A binder for the 14 kDa phosphohistidine phosphatase faces a mixed chemical problem. The site combines loops rich in aromatic residues and glycine with exposed backbone and positively charged side chains. Covering it means displacing water, and any polar group buried in the process needs a new partner.

Target sequence: MAGAALSRVPVVQIDGDGVFKYVLLRVRGAGAPHKDVVRGHGWAEYHADLFERTAEELARHGLNCECLGGGRLAHRPEERKIHVYGYSVGFGRADHAVTTEKLKAEYPDYEITWADEGY

Starting binder, a helical miniprotein of 91 residues: SLLEELARLIKEMAERVARELRAVGADEDDWREVEHMARAVRGSSRASLRRYYRFVKRAFRFILELSGGVRGGSAREIERYAARIEALLAQ

The predicted pose of the binder on its target:
């Protein structure tokens, strides 16, 4: 049952347009391998907002998560582009290369770039 | 109590870190998030206080990254807060 719940957790959930904060989260069930997921939304005033809301949702299904860091996404759907950059002052900089690989799987026709420098 | 003293120290450290983040040119979102954290600190448990402290300490480390290692006028004060908090957490 926990393995089935984990398999249903989407790898990527991000807003379809705009510049917004994102977090990279590690999701775990009981004894099973983990799944790392991307969450990014413009309603989040802080990186902690994304973490808290995701953690509450996952807890209802018996899953836990930890924040591996954050940043920002610039999602420009008209150009089929996403840029991954920035950091979270409190959670640290996410591994943007990992986030980019997951985004490429979700948006195979996009140009997706990332930077380790900047805000 | 110990928890109350830890909460006070962590809140005061966070306030100073937010101020210094602003002074070194951090984005508004960054220093506002630390200010938000400072308001949220409560002395409910040692575990929650360790989590608040870890967040604030990471934000302080970020100041040095933004300033290229140059310490501001408040850095020594913030380091004194960190030392006191760590001593209390070790008890």
């Amino acid at each position: 049952m926990a393995g089935a719940a984990l398999s249903r957790v989407p790898v990527v959930q991000i807003d379809g347009d705009g510049v917004f904060k994102y977090v990279l989260l590690r999701v775990r069930g009981a004894g099973a391998p983990h799944k790392d997921v991307v969450r990014g939304h413009g309603w989040a005033e802080y990186h902690a907002d994304l973490f808290e809301r995701t953690a509450e949702e996952l807890a209802r299904h018996g899953l836990n998560c930890e924040c591996l860091g954050g940043g920002r996404l610039a999602h420009r759907p008209e150009e089929r582009k996403i840029h991954v950059y920035g950091y979270s002052v409190g959670f640290g900089r996410a591994d943007h290369a990992v986030t980019t690989e997951k985004l490429k799987a979700e948006y195979p026709d996009y140009e997706i770039t990332w930077a380790d420098e900047g805000y | 109590s110990l928890l109350e003293e830890l909460a006070r120290l962590i809140k005061e450290m966070a306030e100073r870190v937010a101020r210094e983040l602003r002074a070194v040119g951090a984005d508004e979102d960054d220093w506002r998030e630390v200010e938000h954290m400072a308001r949220a600190v409560r002395g409910s448990s040692r575990a929650s206080l360790r989590r608040y402290y870890r967040f604030v300490k990471r934000a302080f480390r970020f100041i040095l990254e933004l300033s290229g290692g140059v310490r501001g006028g408040s850095a020594r004060e913030i380091e004194r807060y960190a030392a006191r908090i760590e001593a209390l957490l070790a008890q």

All structures and outcomes here are computed, with each mutation's effect inferred from a predicted interface rather than measured. Mutations are always in the binder, and each mutant is built on and compared with the current lead, initially the starting sequence.

Does R58T help or harm predicted binding?

Prediction: It helps greatly, and this mutant becomes the current lead. In binder helix 3, R58 lies against target G90, F91 and G92 and hydrogen-bonds to the G90 backbone. Threonine keeps only the packing against G90, but binder A59 gains a backbone-to-backbone hydrogen bond with target V89. The shorter side chain may let the helix settle closer to this loop.

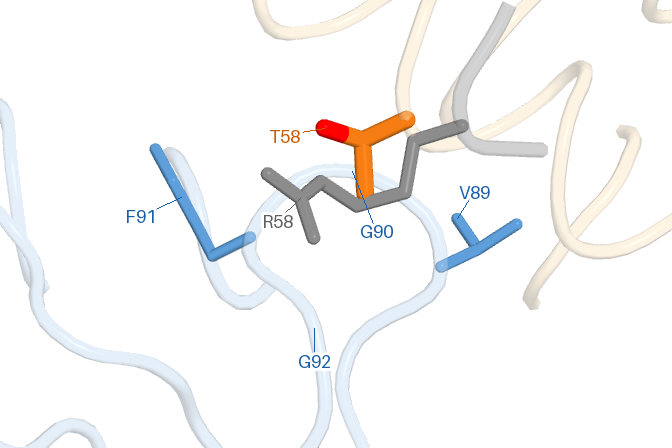
R58T beside target V89, G90, F91 and G92, with the old side chain gray, the new one orange and target residues blue. Only one of the repeated predictions is pictured each time, with dashes for its possible hydrogen bonds; the discussion ignores those that don't recur across predictions.

Should E33R be a priority when choosing binders to make?

Prediction: No, modelled binding falls sharply. In binder helix 2, E33 rests against target Y46 and hydrogen-bonds to the backbone of H47 and A48. With arginine, the binder cannot be placed reliably. A carboxylate can accept hydrogen bonds from backbone amides and arginine cannot, which probably explains the loss.

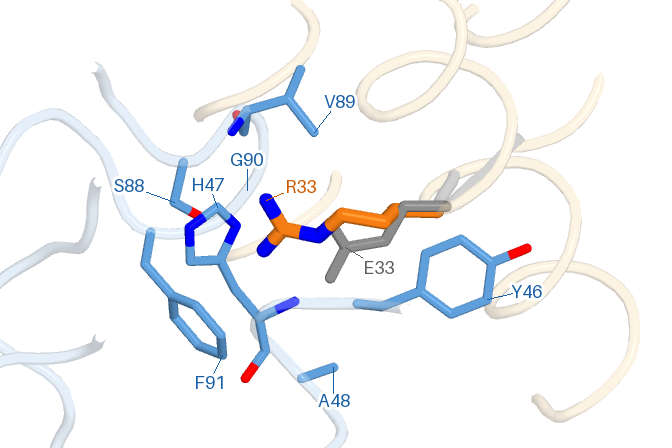
E33R overlaid on the lead's pose, near target Y46, H47 and A48.

True or false: D27P would impair recognition of the target?

Prediction: False, recognition is expected to improve, and D27P is carried forward. Binder D27, in the loop before helix 2, has no consistent target contact. Proline packs against target Y119, and binder D29 gains packing and a hydrogen bond with the same tyrosine. The rigid ring may both supply a nonpolar surface and steady the loop.

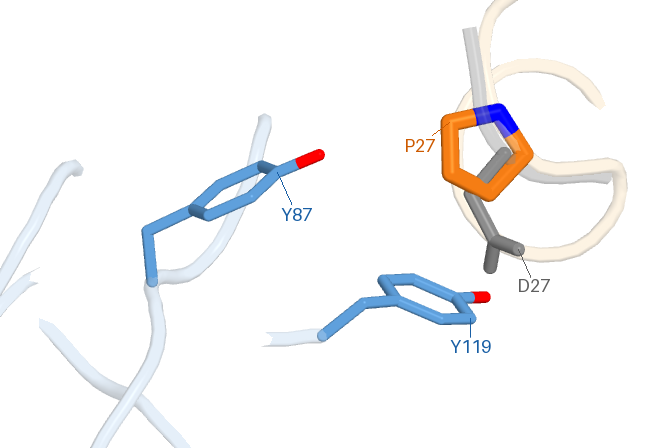
D27P with target Y87 and Y119.

What is the likely effect of R32L together with E33P?

Prediction: Likely a large loss in binding. Both original residues touch target Y46, and binder E33 also bonds to the target backbone. The mutant has no dependable docking arrangement. Proline removes the carboxylate and may distort helix 2, though its effect cannot be separated from leucine's.

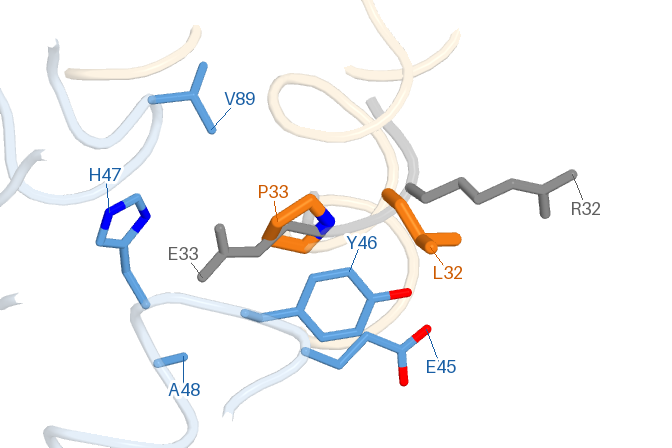
R32L and E33P overlaid on the lead's pose, near target E45, Y46, H47 and A48.

Is a colleague right to expect weaker binding from F60A?

Prediction: No, computed binding is comparable, and the lead is unchanged. Neither phenylalanine nor alanine makes a lasting target contact from this helix 3 position, which may be why the ring is dispensable.

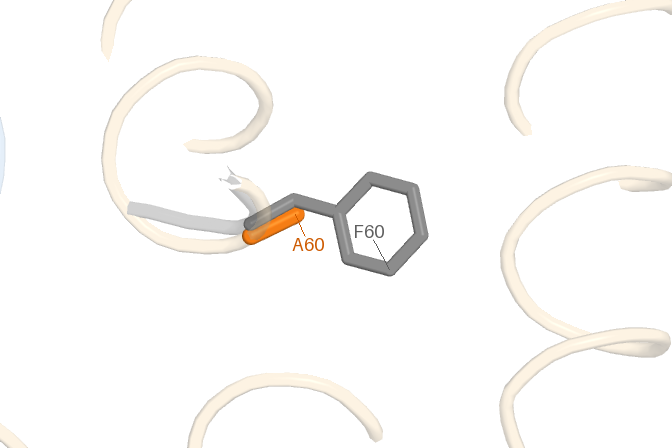
F60A, with no target residue close enough to be drawn.

Is R51W expected to help or harm binding?

Prediction: It harms. In binder helix 3, R51 touches target F51, and tryptophan reaches target F91 as well. Elsewhere, however, binder D29 loses its hydrogen bond and packing with target Y119. Accommodating the bulky ring may shift the binder at the expense of that contact.

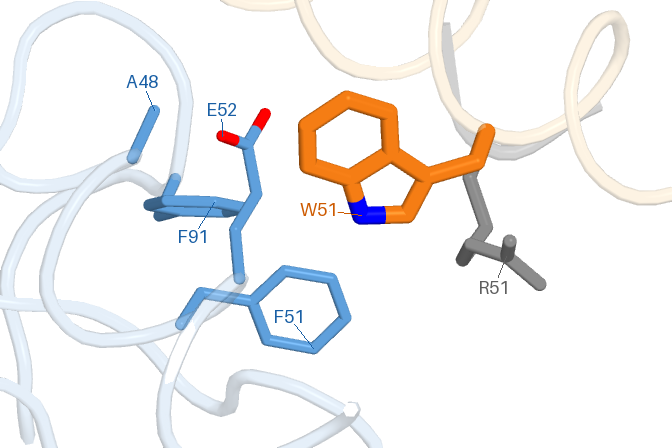
R51W with target A48, F51, E52 and F91.

Does V34I deserve priority?

Prediction: Not particularly, since modelled binding is about the same, and valine stays. Binder V34 in helix 2 only grazes target V89. Isoleucine, one carbon larger, packs against it without evident benefit.

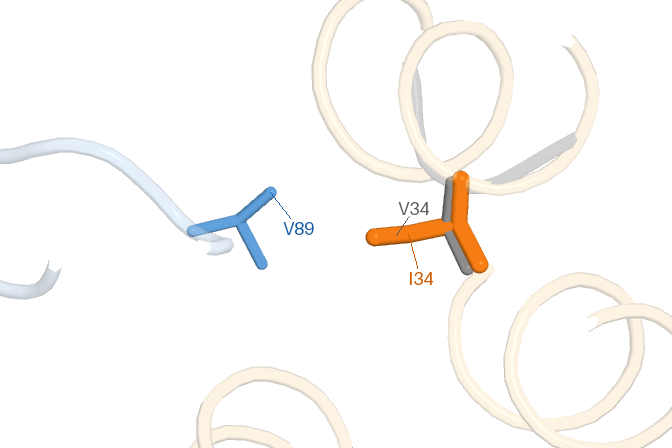
V34I beside target V89.

Would P27Y combined with F62A impair recognition?

Prediction: Yes, recognition is expected to suffer. Tyrosine in the binder loop still meets target Y119, but alanine in helix 3 barely reaches V89, where F62 covers target Y87, V89 and G92. Binder L21 also loses target V89, and binder D29 loses Y119. Either mutation could contribute.

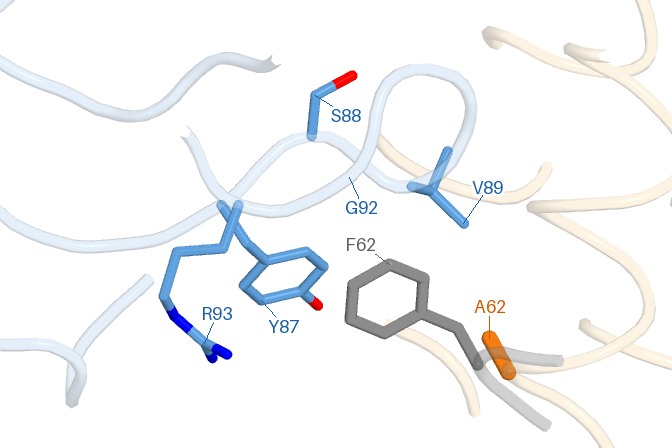
F62A with target Y87, V89 and G92.

What is L66M likely to do?

Prediction: Likely nothing much to binding, so leucine stays. Both side chains only brush target Y87 from helix 3, suggesting that this nonpolar swap is too peripheral to matter.

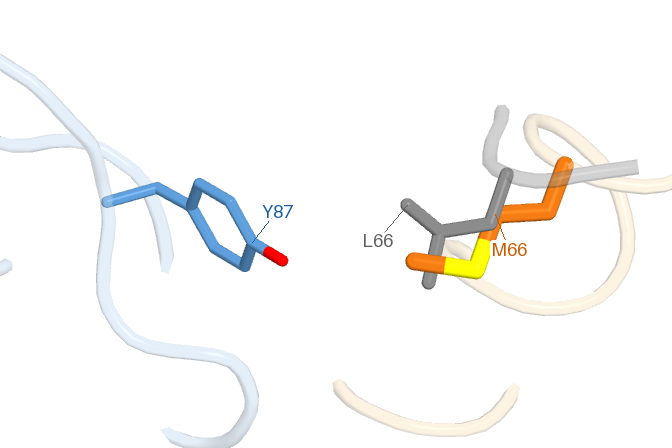
L66M beside target Y87.

A colleague predicts that E65R binds more poorly than the current lead. Do you agree?

Prediction: Yes, computed binding weakens. In binder helix 3, E65 forms a salt bridge with target R93. Arginine puts like charges together, and repulsion is a plausible cause. Packing is also lost between binder R32 and target Y46, and between binder F62 and target V89.

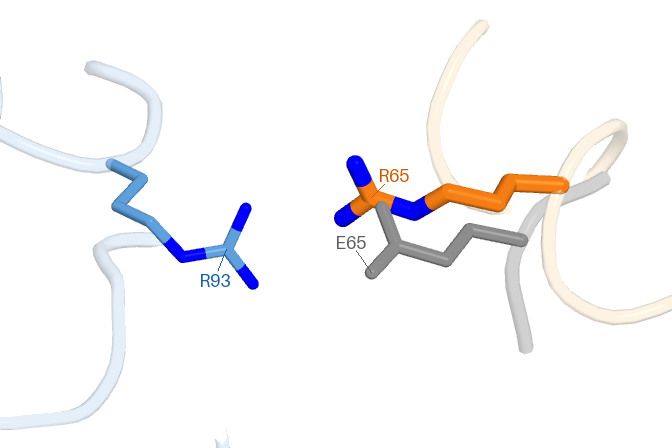
E65R beside target R93.

Plainly, does T58N help or harm predicted binding?

Prediction: It harms. Asparagine keeps threonine's packing against target G90 and adds a hydrogen bond to its backbone, while binder D29 loses its hold on target Y119. Arginine and asparagine both make that G90 bond and both trail threonine, so compact shape seems to matter more here.

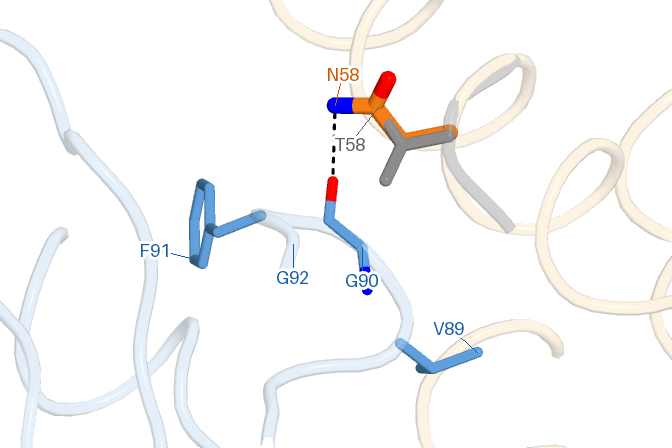
T58N with target V89, G90, F91 and G92.

Should F62V be high on the list to make?

Prediction: No, expected binding falls. Valine still touches target Y87 and V89 but no longer reaches G92. Binder E33 and V34 gain contact with target V89, yet apparently cannot make up for the missing ring.

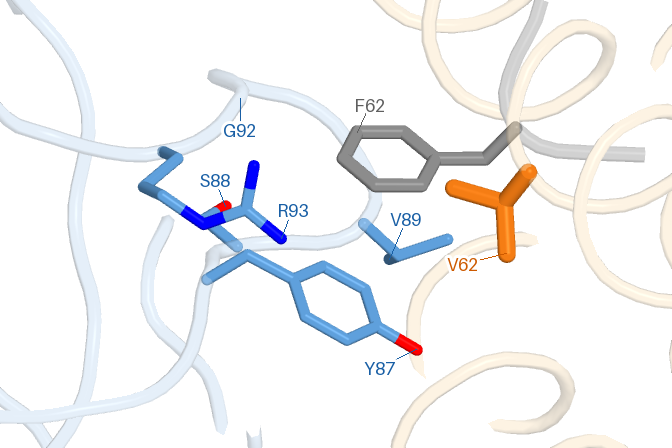
F62V with target Y87, V89 and G92.

True or false: D30L with A59K would impair recognition?

Prediction: True, and severely, with no reliable bound structure emerging. In helix 2, binder D30 hydrogen-bonds to target Y87 and packs against Y87 and V89, while binder A59 sits against V89, backbone bonded to backbone. Leucine's side chain cannot hydrogen-bond and lysine may crowd the loop, but neither is tested alone.

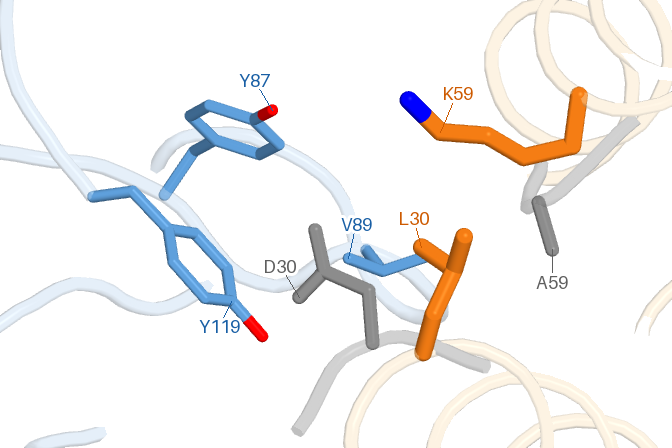
D30L and A59K with target Y87, V89 and Y119.

What effect should we expect from F55Y?

Prediction: Likely no real change in binding, and it is not kept. Either ring packs from helix 3 against target G90 and F91. Binder E33 trades its bond to the target A48 backbone for a salt bridge with K21 and a hydrogen bond with H47. Binder D29 loses its bond to target Y119, and binder R32 leaves target Y46. These shifts may roughly cancel.

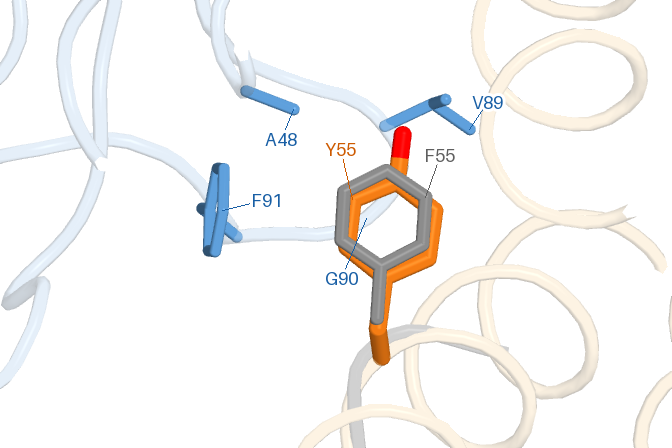
F55Y with target A48, V89, G90 and F91.

Is the L21F and D29G double mutant predicted to bind more poorly, as a colleague suspects?

Prediction: Yes, far more poorly. Phenylalanine in binder helix 1 retains leucine's contact with target V89. Glycine in helix 2 gives up salt bridges to target K21 and R72 and the contacts with Y119. Binder E33 gains target V89 but loses its bond to A48, and binder R32 loses target Y46. The missing aspartate is the likelier cause, although the pairing leaves this unproven.

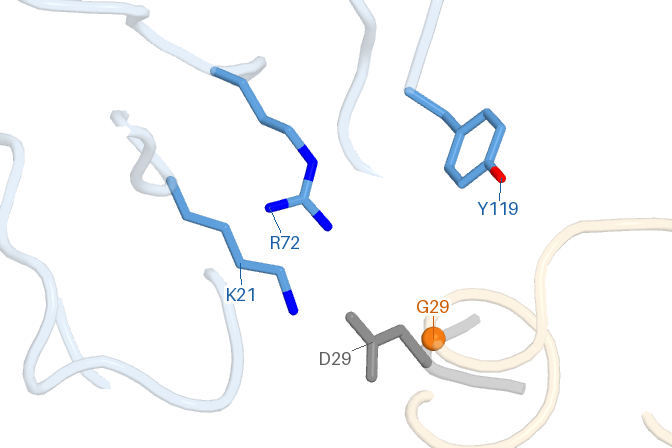
D29G with target K21, R72 and Y119.

Does F62H help or harm modelled binding?

Prediction: Neither, really, and phenylalanine stays. Histidine gives up target V89 and G92 but keeps packing against Y87 and adds a hydrogen bond to it. Since valine fares worse, a flat ring may be what suits this position, perhaps with the new bond offsetting lost packing.

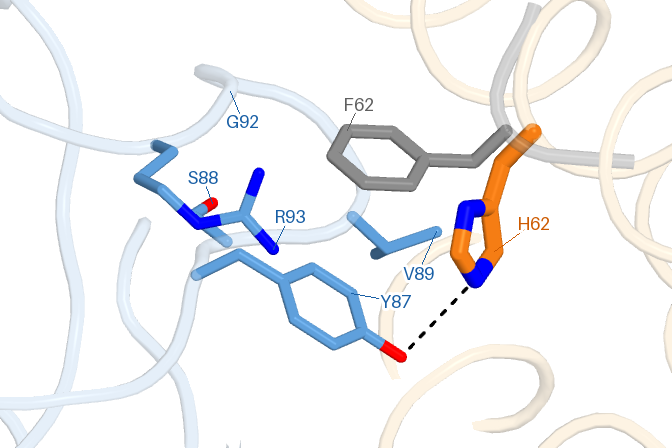
F62H with target Y87, V89 and G92.

Is H36I with A59F worth prioritizing?

Prediction: No, computed binding drops steeply, and the binder finds no convincing placement. In the lead, binder H36 in helix 2 lies against target Y46, and binder A59 fits closely against target V89. Both mutants that enlarge A59 fare very badly, which suggests crowding, but each carries a second mutation.

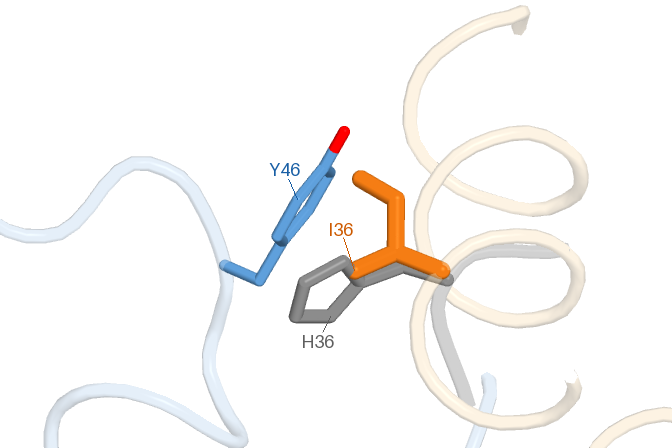
H36I overlaid on the lead's pose, beside target Y46.

Would R51W together with Y52K impair recognition?

Prediction: No, recognition is expected to improve, and both mutations join the lead. Where binder R51 touches only target F51, tryptophan now packs against target A48, F51, E52 and F91. Its helix 3 neighbour Y52 has no regular target contact, whereas lysine just reaches target E52. Binder R32 loses target Y46. Because R51W alone is harmful, Y52K makes the difference in this pairing, perhaps by giving tryptophan room or by attracting target E52. Its effect alone is untested.

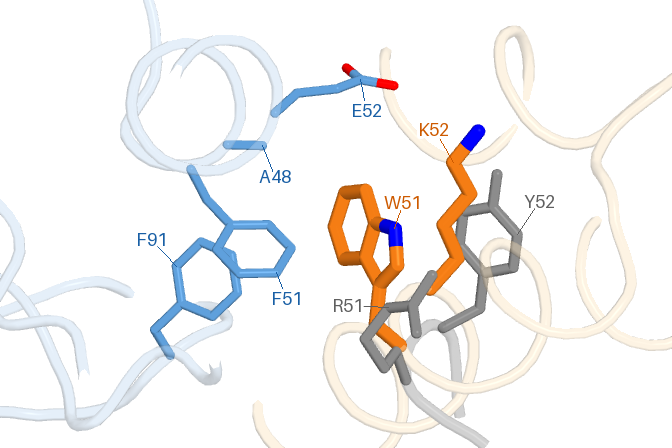
R51W and Y52K with target A48, F51, E52 and F91.

The best design overall carries D27P, R51W, Y52K and R58T. Its interface is confidently modelled, and it is predicted to bind far better than the start.

Final sequence: SLLEELARLIKEMAERVARELRAVGAPEDDWREVEHMARAVRGSSRASLRWKYRFVKTAFRFILELSGGVRGGSAREIERYAARIEALLAQ

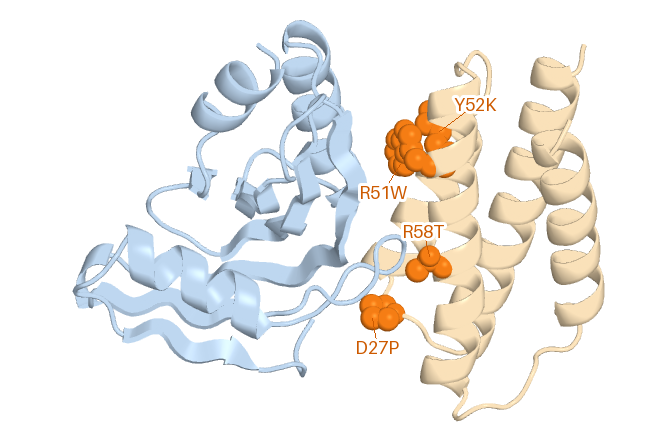
The final complex, with the target pale blue, the binder pale orange and side chains that differ from the start as orange spheres.

The predictions favor a binder that fits closely around the target loop from Y87 to G92. On the binder, that means compact T58 and small A59, allowing a backbone bond to target V89, flanked by rings at 55 and 62 and nonpolar L21. They also favor keeping the binder's acidic side chains: D29 for target K21 and R72, D30 for target Y87, E33 for the target backbone at H47 and A48, and E65 for target R93. Binder P27 and H36 cover target Y119 and Y46 respectively, while binder W51 suits the patch around target F51 when accompanied by K52.

The predictions argue against arginine at binder positions 33, 58 or 65, asparagine at 58 and valine at 62. Less certainly, because the evidence comes from double mutants, they discourage bulk at 59, proline at 33 and removal of the aspartates at 29 and 30.